# Editing a minibinder against a DUF3783 protein

The target is a DUF3783 domain-containing protein from Clostridia.

Target sequence: MNTQPEALLYNFNDPERLRQIRRYLNRQKVKTRIVTAPEFLHPLGYLFEIPGFHPSSQFNLGSNFSDEMIVLKDFSSAQMDDFLAFFRENQIPPVALKAMLTPVTQHWSSIQLHDELSREHTLMHKK

Starting binder: MTEEEIEKLKRIAEMMLDLLIKNPPRVWVVFRPEDIEALERSGMPGFRKRLEELKEKIRKARQ

Predicted starting complex, target first:
């Protein structure tokens, strides 16, 4: 049996939009966590509470990013399609930076993931 | 990489390819070169080429 899908949520400044997203995800039985800047150096596996992962020995005291970001764990294709449709159907501005967790990126910090995800997003939207 | 991790990566790769085919993706998977090599060896030959072709199609559609 696959585990419950989960989402980490970063840097949402519109409380109503955040509430709408979390309400949708909760109704879909997706576990959500708001990640704050002091936590950005922890491994993503730790933030998802995957056994064997431990917090970083240091808190993030200054280096961060302000972009909205969502990191997704254990979504199926149907769950992903439904999630993407949620934004469209409710006229909610989509989140540009969304990524699925992999066995490699679970070892990365939020900072590392953001840097690579941001680079990939820019390359794919470059004219 | 363990067999379990490779199978998870294959499932994620299949999902990404399907999403790219249906619509330009709104969710990305960060693939490192070693992930791509593992996929190529473990049962998804041609994955790199398929991914590159789909990404190119997306870039062109945005022109």
């Amino acid at each position: 049996m696959n585990t419950q899908p989960e989402a980490l949520l970063y840097n949402f400044n519109d409380p109503e939009r955040l509430r709408q997203i979390r309400r949708y995800l909760n109704r879909q039985k997706v576990k959500t966590r708001i990640v704050t800047a002091p936590e950005f150096l922890h491994p993503l596996g730790y933030l998802f509470e995957i056994p064997g992962f431990h917090p970083s020995s240091q808190f993030n005291l200054g280096s961060n990013f302000s972009d909205e970001m969502i990191v997704l764990k254990d979504f199926s294709s149907a769950q992903m399609d439904d999630f993407l449709a949620f934004f469209r159907e409710n006229q909610i501005p989509p989140v540009a930076l969304k990524a699925m967790l992999t066995p490699v990126t679970q070892h990365w910090s939020s900072i590392q993931l953001h840097d690579e995800l941001s680079r990939e997003h820019t390359l794919m939207h470059k004219k | 990489m363990t067999e379990e991790e490779i199978e998870k990566l294959k499932r994620i790769a299949e999902m990404m390819l399907d999403l790219l085919i249906k619509n330009p993706p709104r969710v990305w998977v960060v693939f490192r070169p070693e992930d791509i090599e593992a996929l190529e060896r473990s049962g998804m030959p041609g994955f790199r080429k398929r991914l590159e072709e789909l990404k190119e199609k997306i870039r062109k559609a945005r022109q």

The structures and the effect of every edit are inferred from computational predictions rather than measured.

## 1. V29L

What does V29L, in the binder's loop, do to the starting baseline?

It is expected to reduce affinity. Leucine adds a carbon and moves the branch point outward, but neither design is placed reliably on the target, so contacts cannot explain the difference.

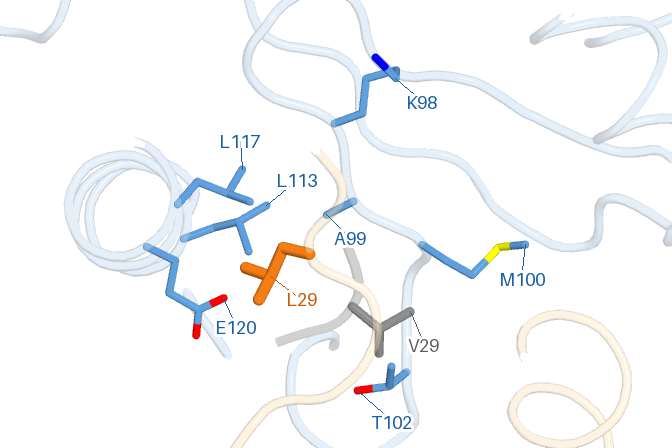
V29L near target Met100 and Leu117, with the old side chain gray, the new one orange and target residues blue. Each close-up shows one of several predicted models, with close polar atoms joined by dashes; the description keeps to bonds found in a majority of the models.

## 2. L9Y

How does L9Y, in helix 1, fare?

Reduced affinity is expected, and Leu9 stays. Tyrosine is larger and more polar than leucine, but with no dependable binding geometry for either design, the cause is unclear.

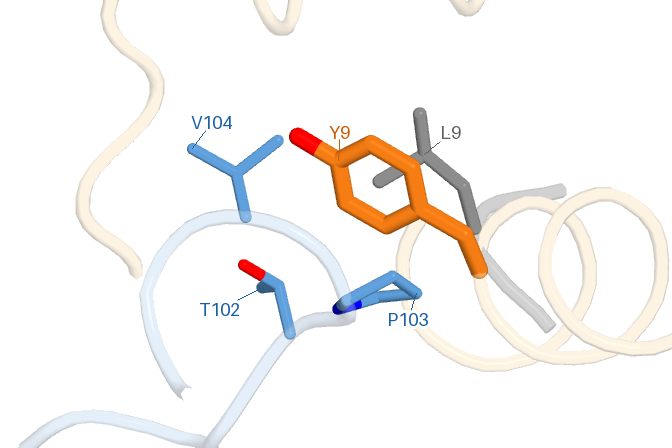
L9Y beside target Thr102, Pro103 and Val104.

## 3. P25G and R62L

What follows from combining P25G in the loop with R62L in helix 3?

The pair is expected to enhance affinity greatly, and this candidate becomes the baseline. The binder now has a well-defined placement, with Leu62 against target Met124 and His125. Gly25 makes no consistent target contact. Leucine may supply nonpolar packing while glycine frees the loop, but neither edit can be credited alone.

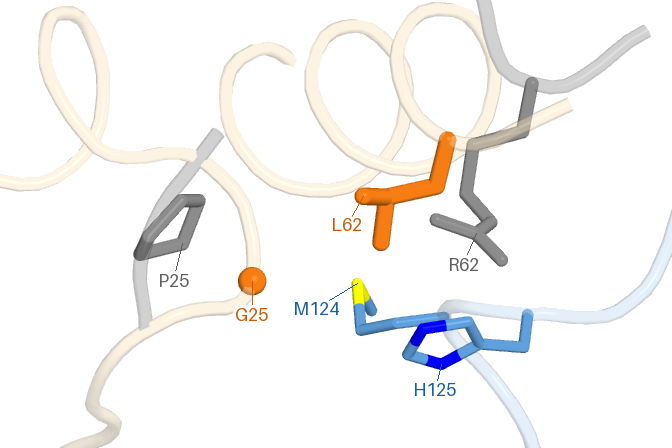
R62L and P25G, with target Met124 and His125.

## 4. M15F

How does helix 1 respond to the aromatic ring of M15F?

A large reduction in affinity is expected. Binder Met15 rests against target Ser76, Ser77 and Met100, whereas with phenylalanine the complex becomes uncertain. A rigid ring probably cannot fit where flexible methionine does, and Met15 remains.

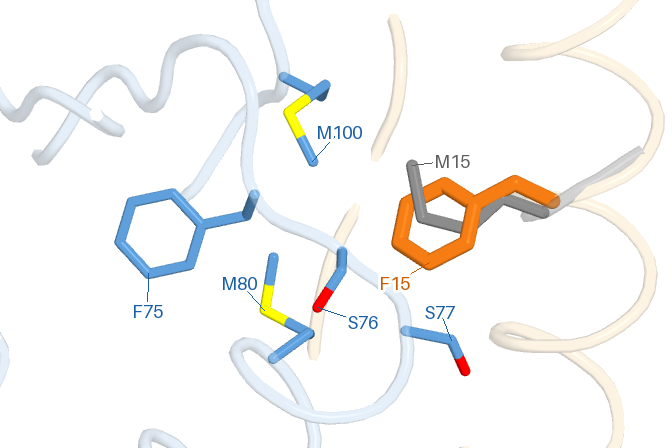
M15F near target Ser76, Ser77 and Met100.

## 5. W28I

What happens when W28I puts an aliphatic side chain in the loop?

This candidate is expected to reduce affinity sharply and is dropped. Binder Trp28 lies against target Leu117, Glu120 and Met124, while its backbone hydrogen-bonds to those of Lys98 and Met100. Isoleucine leaves no reliable placement, perhaps because it cannot cover the same surface.

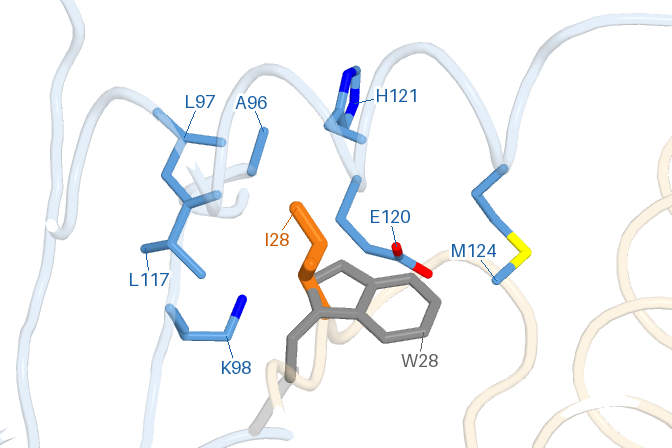
W28I among target Lys98, Leu117, Glu120 and Met124.

## 6. W28Y

What does W28Y do at the same position?

It is expected to enhance affinity greatly and enters the baseline. Tyr28 keeps tryptophan's backbone bonds and packing partners, and adds both packing and a hydrogen bond with target His121. A slimmer ring with a polar tip appears to suit this partly polar site.

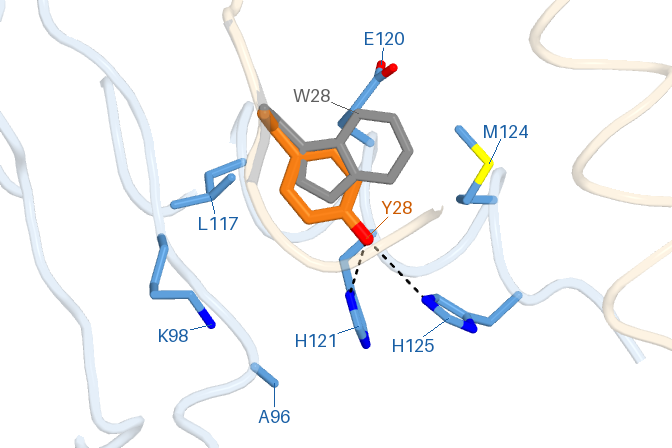
W28Y with target Leu117, Glu120, His121 and Met124.

## 7. R59W

How does R59W, in helix 3, compare with the baseline?

Affinity is expected to be much reduced, so Arg59 stays. The arginine lies along target Met124 and Lys126, while tryptophan only grazes Leu123. Binder Tyr28 and Lys55 also lose their contacts with Met124, suggesting that the bulky ring unsettles the whole patch.

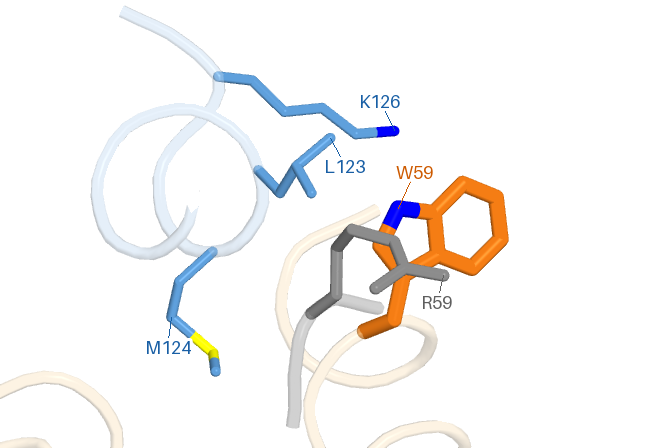
R59W beside target Leu123, Met124 and Lys126.

## 8. N23D

What comes of adding a negative charge to the loop with N23D?

The edit is expected to reduce affinity and is discarded. Both side chains touch target Leu84, and binder Val27 even gains contacts with target Leu84, Ala99 and Met100. Packing therefore does not explain the loss, though repulsion from nearby target Asp81 might.

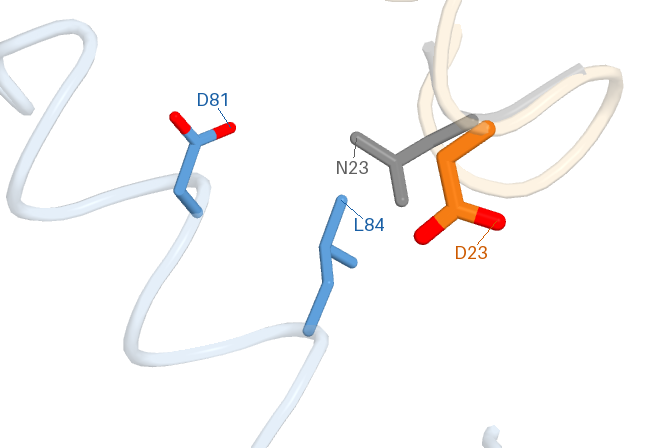
N23D near target Asp81 and Leu84.

## 9. I12V

What is the effect of trimming one carbon from helix 1 with I12V?

It is expected to reduce affinity greatly. Binder Ile12 sits against target Thr102, but valine merely brushes Leu101 and Thr102. The extra reach seems necessary for close packing, and Ile12 is retained.

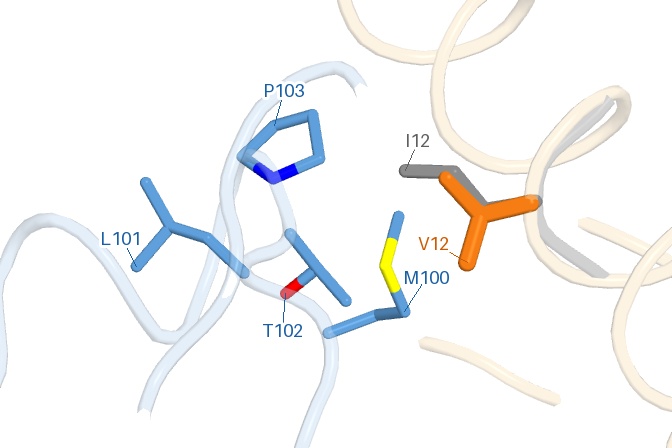
I12V opposite target Leu101 and Thr102.

## 10. K8E

How does the charge reversal K8E, in helix 1, play out?

Reduced affinity is predicted, leaving the baseline unchanged. Binder Lys8 forms a salt bridge with target Asp74. Glutamate keeps the contact with target Pro103 but brings two negative charges together. That likely outweighs a new hydrogen bond from binder Gln63 to the backbone of target Lys126.

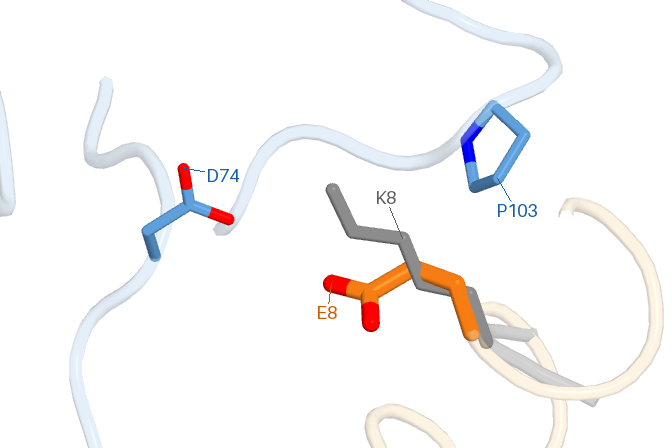
K8E with target Asp74 and Pro103.

## 11. Q63F

What does Q63F do at the binder's C-terminus?

Affinity is expected to stay about the same, and the edit is not kept. Gln63 scarcely reaches target Lys126, whereas phenylalanine lies against His125, Lys126 and Lys127. Contacts between two chain ends may be too mobile or exposed to add much.

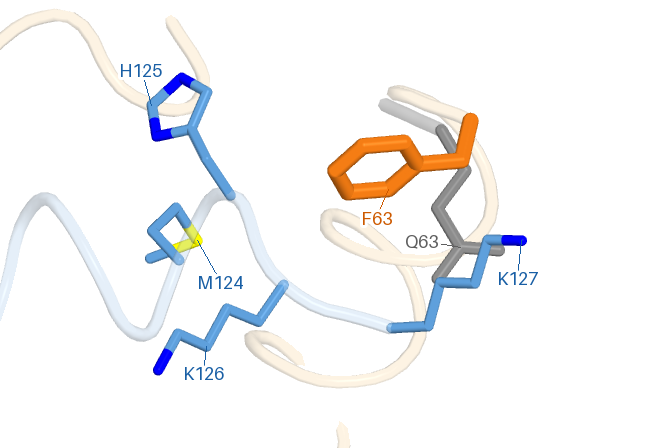
Q63F beside target His125, Lys126 and Lys127.

## 12. V27P and Y28G

How does a candidate with the adjacent loop edits V27P and Y28G fare?

Together they are expected to reduce affinity steeply, and neither is kept. In the baseline, Val27 touches target Met80 and Lys98, while Tyr28 links the target's strand and helix. The candidate has no dependable placement. Proline could distort the backbone pairing and glycine removes the ring, but their effects cannot be separated.

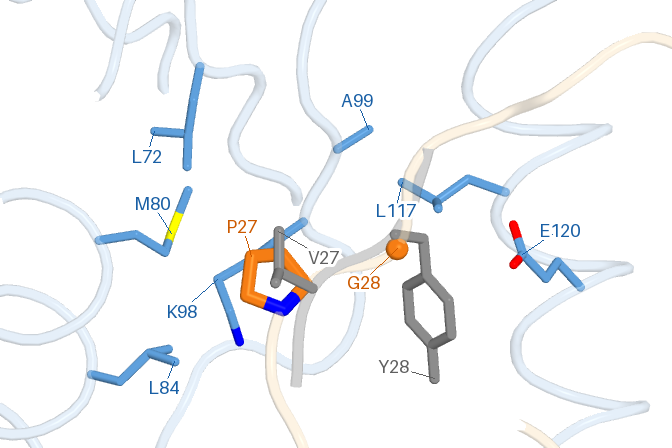
V27P and Y28G near target Met80, Lys98 and Leu117.

## 13. M15Y and V27M

What results from M15Y in helix 1 together with V27M in the loop?

Greatly reduced affinity is expected, so the baseline stands. Met15's contacts with target Ser76, Ser77 and Met100, and Val27's with Met80 and Lys98, give way to an uncertain complex. A poorly fitting ring would agree with M15F, although V27M may also contribute.

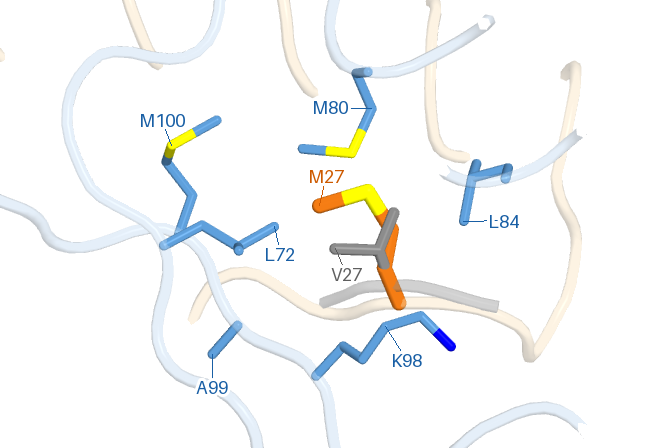
V27M among target Met80, Leu84 and Lys98.

## 14. I12W and Y28N

What if I12W in helix 1 accompanies Y28N in the loop?

The combination is expected to reduce affinity severely and is set aside. Ile12's contact with target Thr102 and Tyr28's broad packing have no clear counterparts, since the binder's position becomes unreliable. Tryptophan may crowd one site, asparagine may underfill the other, or both.

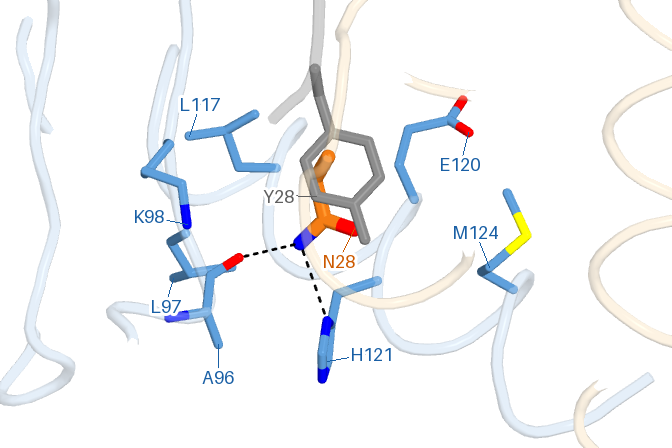
Y28N near target Leu117, Glu120 and His121.

## 15. L19M

How does the unbranched side chain of L19M serve in helix 1?

It is expected to reduce affinity, and Leu19 remains. Leucine touches target Met80 and Met100, while methionine keeps only Met80. The branched tip probably helps span both partners.

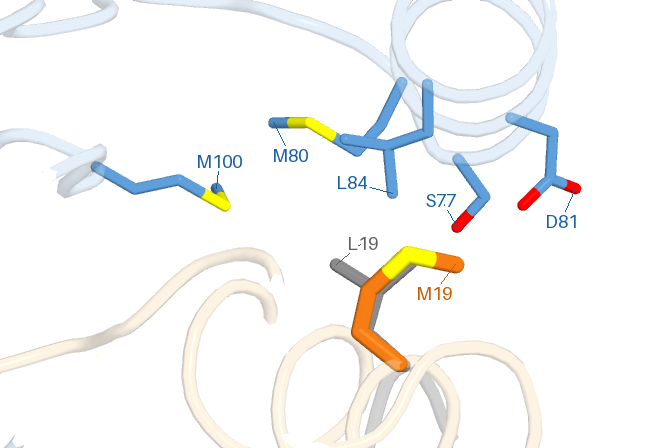
L19M with target Met80 and Met100.

## 16. R26E

What does reversing a loop charge with R26E do?

Enhanced affinity is expected, making this candidate the baseline. Binder Arg26 sits near the positive charges of target Arg88 and Lys98. Glutamate retains the packing with Leu84 and the backbone hydrogen bond to Lys98. Relief of repulsion likely explains the gain, even though binder Arg59 loses contact with target Lys126.

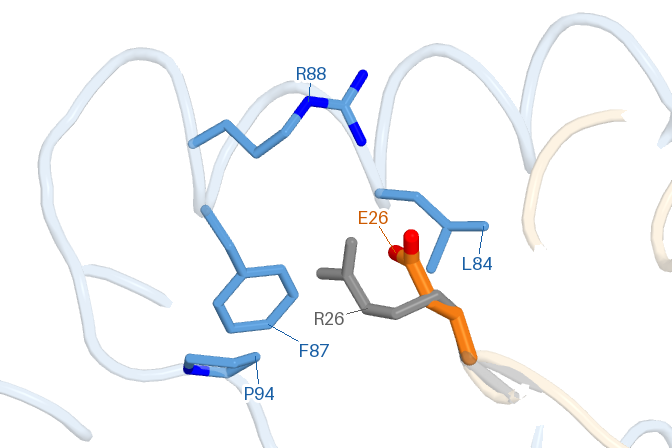
R26E near target Leu84 and Arg88.

## 17. I58A

What follows when I58A shortens a side chain in helix 3?

The edit is expected to enhance affinity and is kept. Alanine touches target Met124, as isoleucine does. Elsewhere, binder Glu26 gains a salt bridge with target Lys98, and binder Val27 and Leu62 pick up contacts with Leu84 and Met124, respectively. Binder Asn23 loses a hydrogen bond to target Asp81. The smaller residue may let the binder settle more favorably overall.

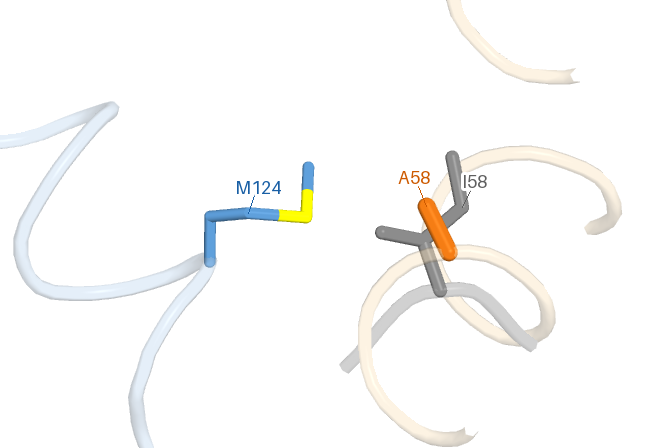
I58A beside target Met124.

## What this target wants from a binder

The best design carries P25G, R26E, W28Y, I58A and R62L, which together are expected to enhance affinity greatly over the start.

Final binder: MTEEEIEKLKRIAEMMLDLLIKNPGEVYVVFRPEDIEALERSGMPGFRKRLEELKEKARKALQ

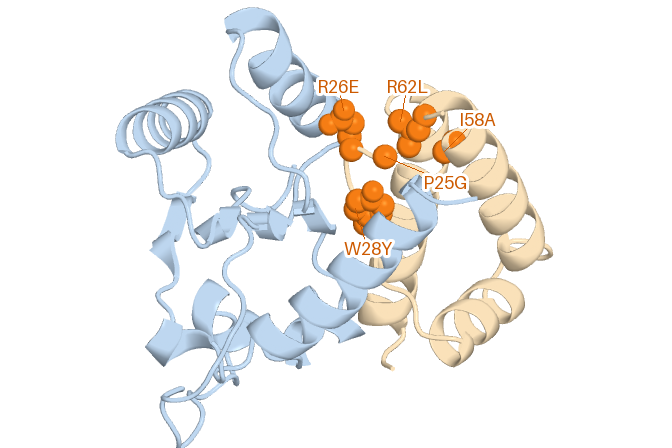
The final complex, with the target pale blue, the binder pale orange and side chains that differ from the start as orange spheres.

The predictions favor an aromatic residue at binder position 28, with tyrosine the best tried. Its backbone pairs with target Lys98 and Met100, and its ring meets Leu117, Glu120, His121 and Met124, although the His121 hydrogen bond is not seen in the final complex.

Along helix 1, they favor nonpolar side chains of closely matched shape: Ile12 against target Thr102, Met15 against Ser76 and Met100, and Leu19 across Met80 and Met100. Complementary charges accompany this packing, with binder Lys8 facing target Asp74 and binder Glu26 facing target Lys98. Binder Lys22 and Lys55 also form salt bridges, with target Asp81 and Glu120, though no edit tests them. Around target Met124, the favored binder residues are a small Ala58, a long, flexible Arg59 and a nonpolar Leu62, the last introduced only alongside Gly25.

The predictions argue against bulky rings at binder positions 15 and 59, shortening Ile12, straightening Leu19 to methionine, removing the ring at 28, and placing negative charge at 8 or 23.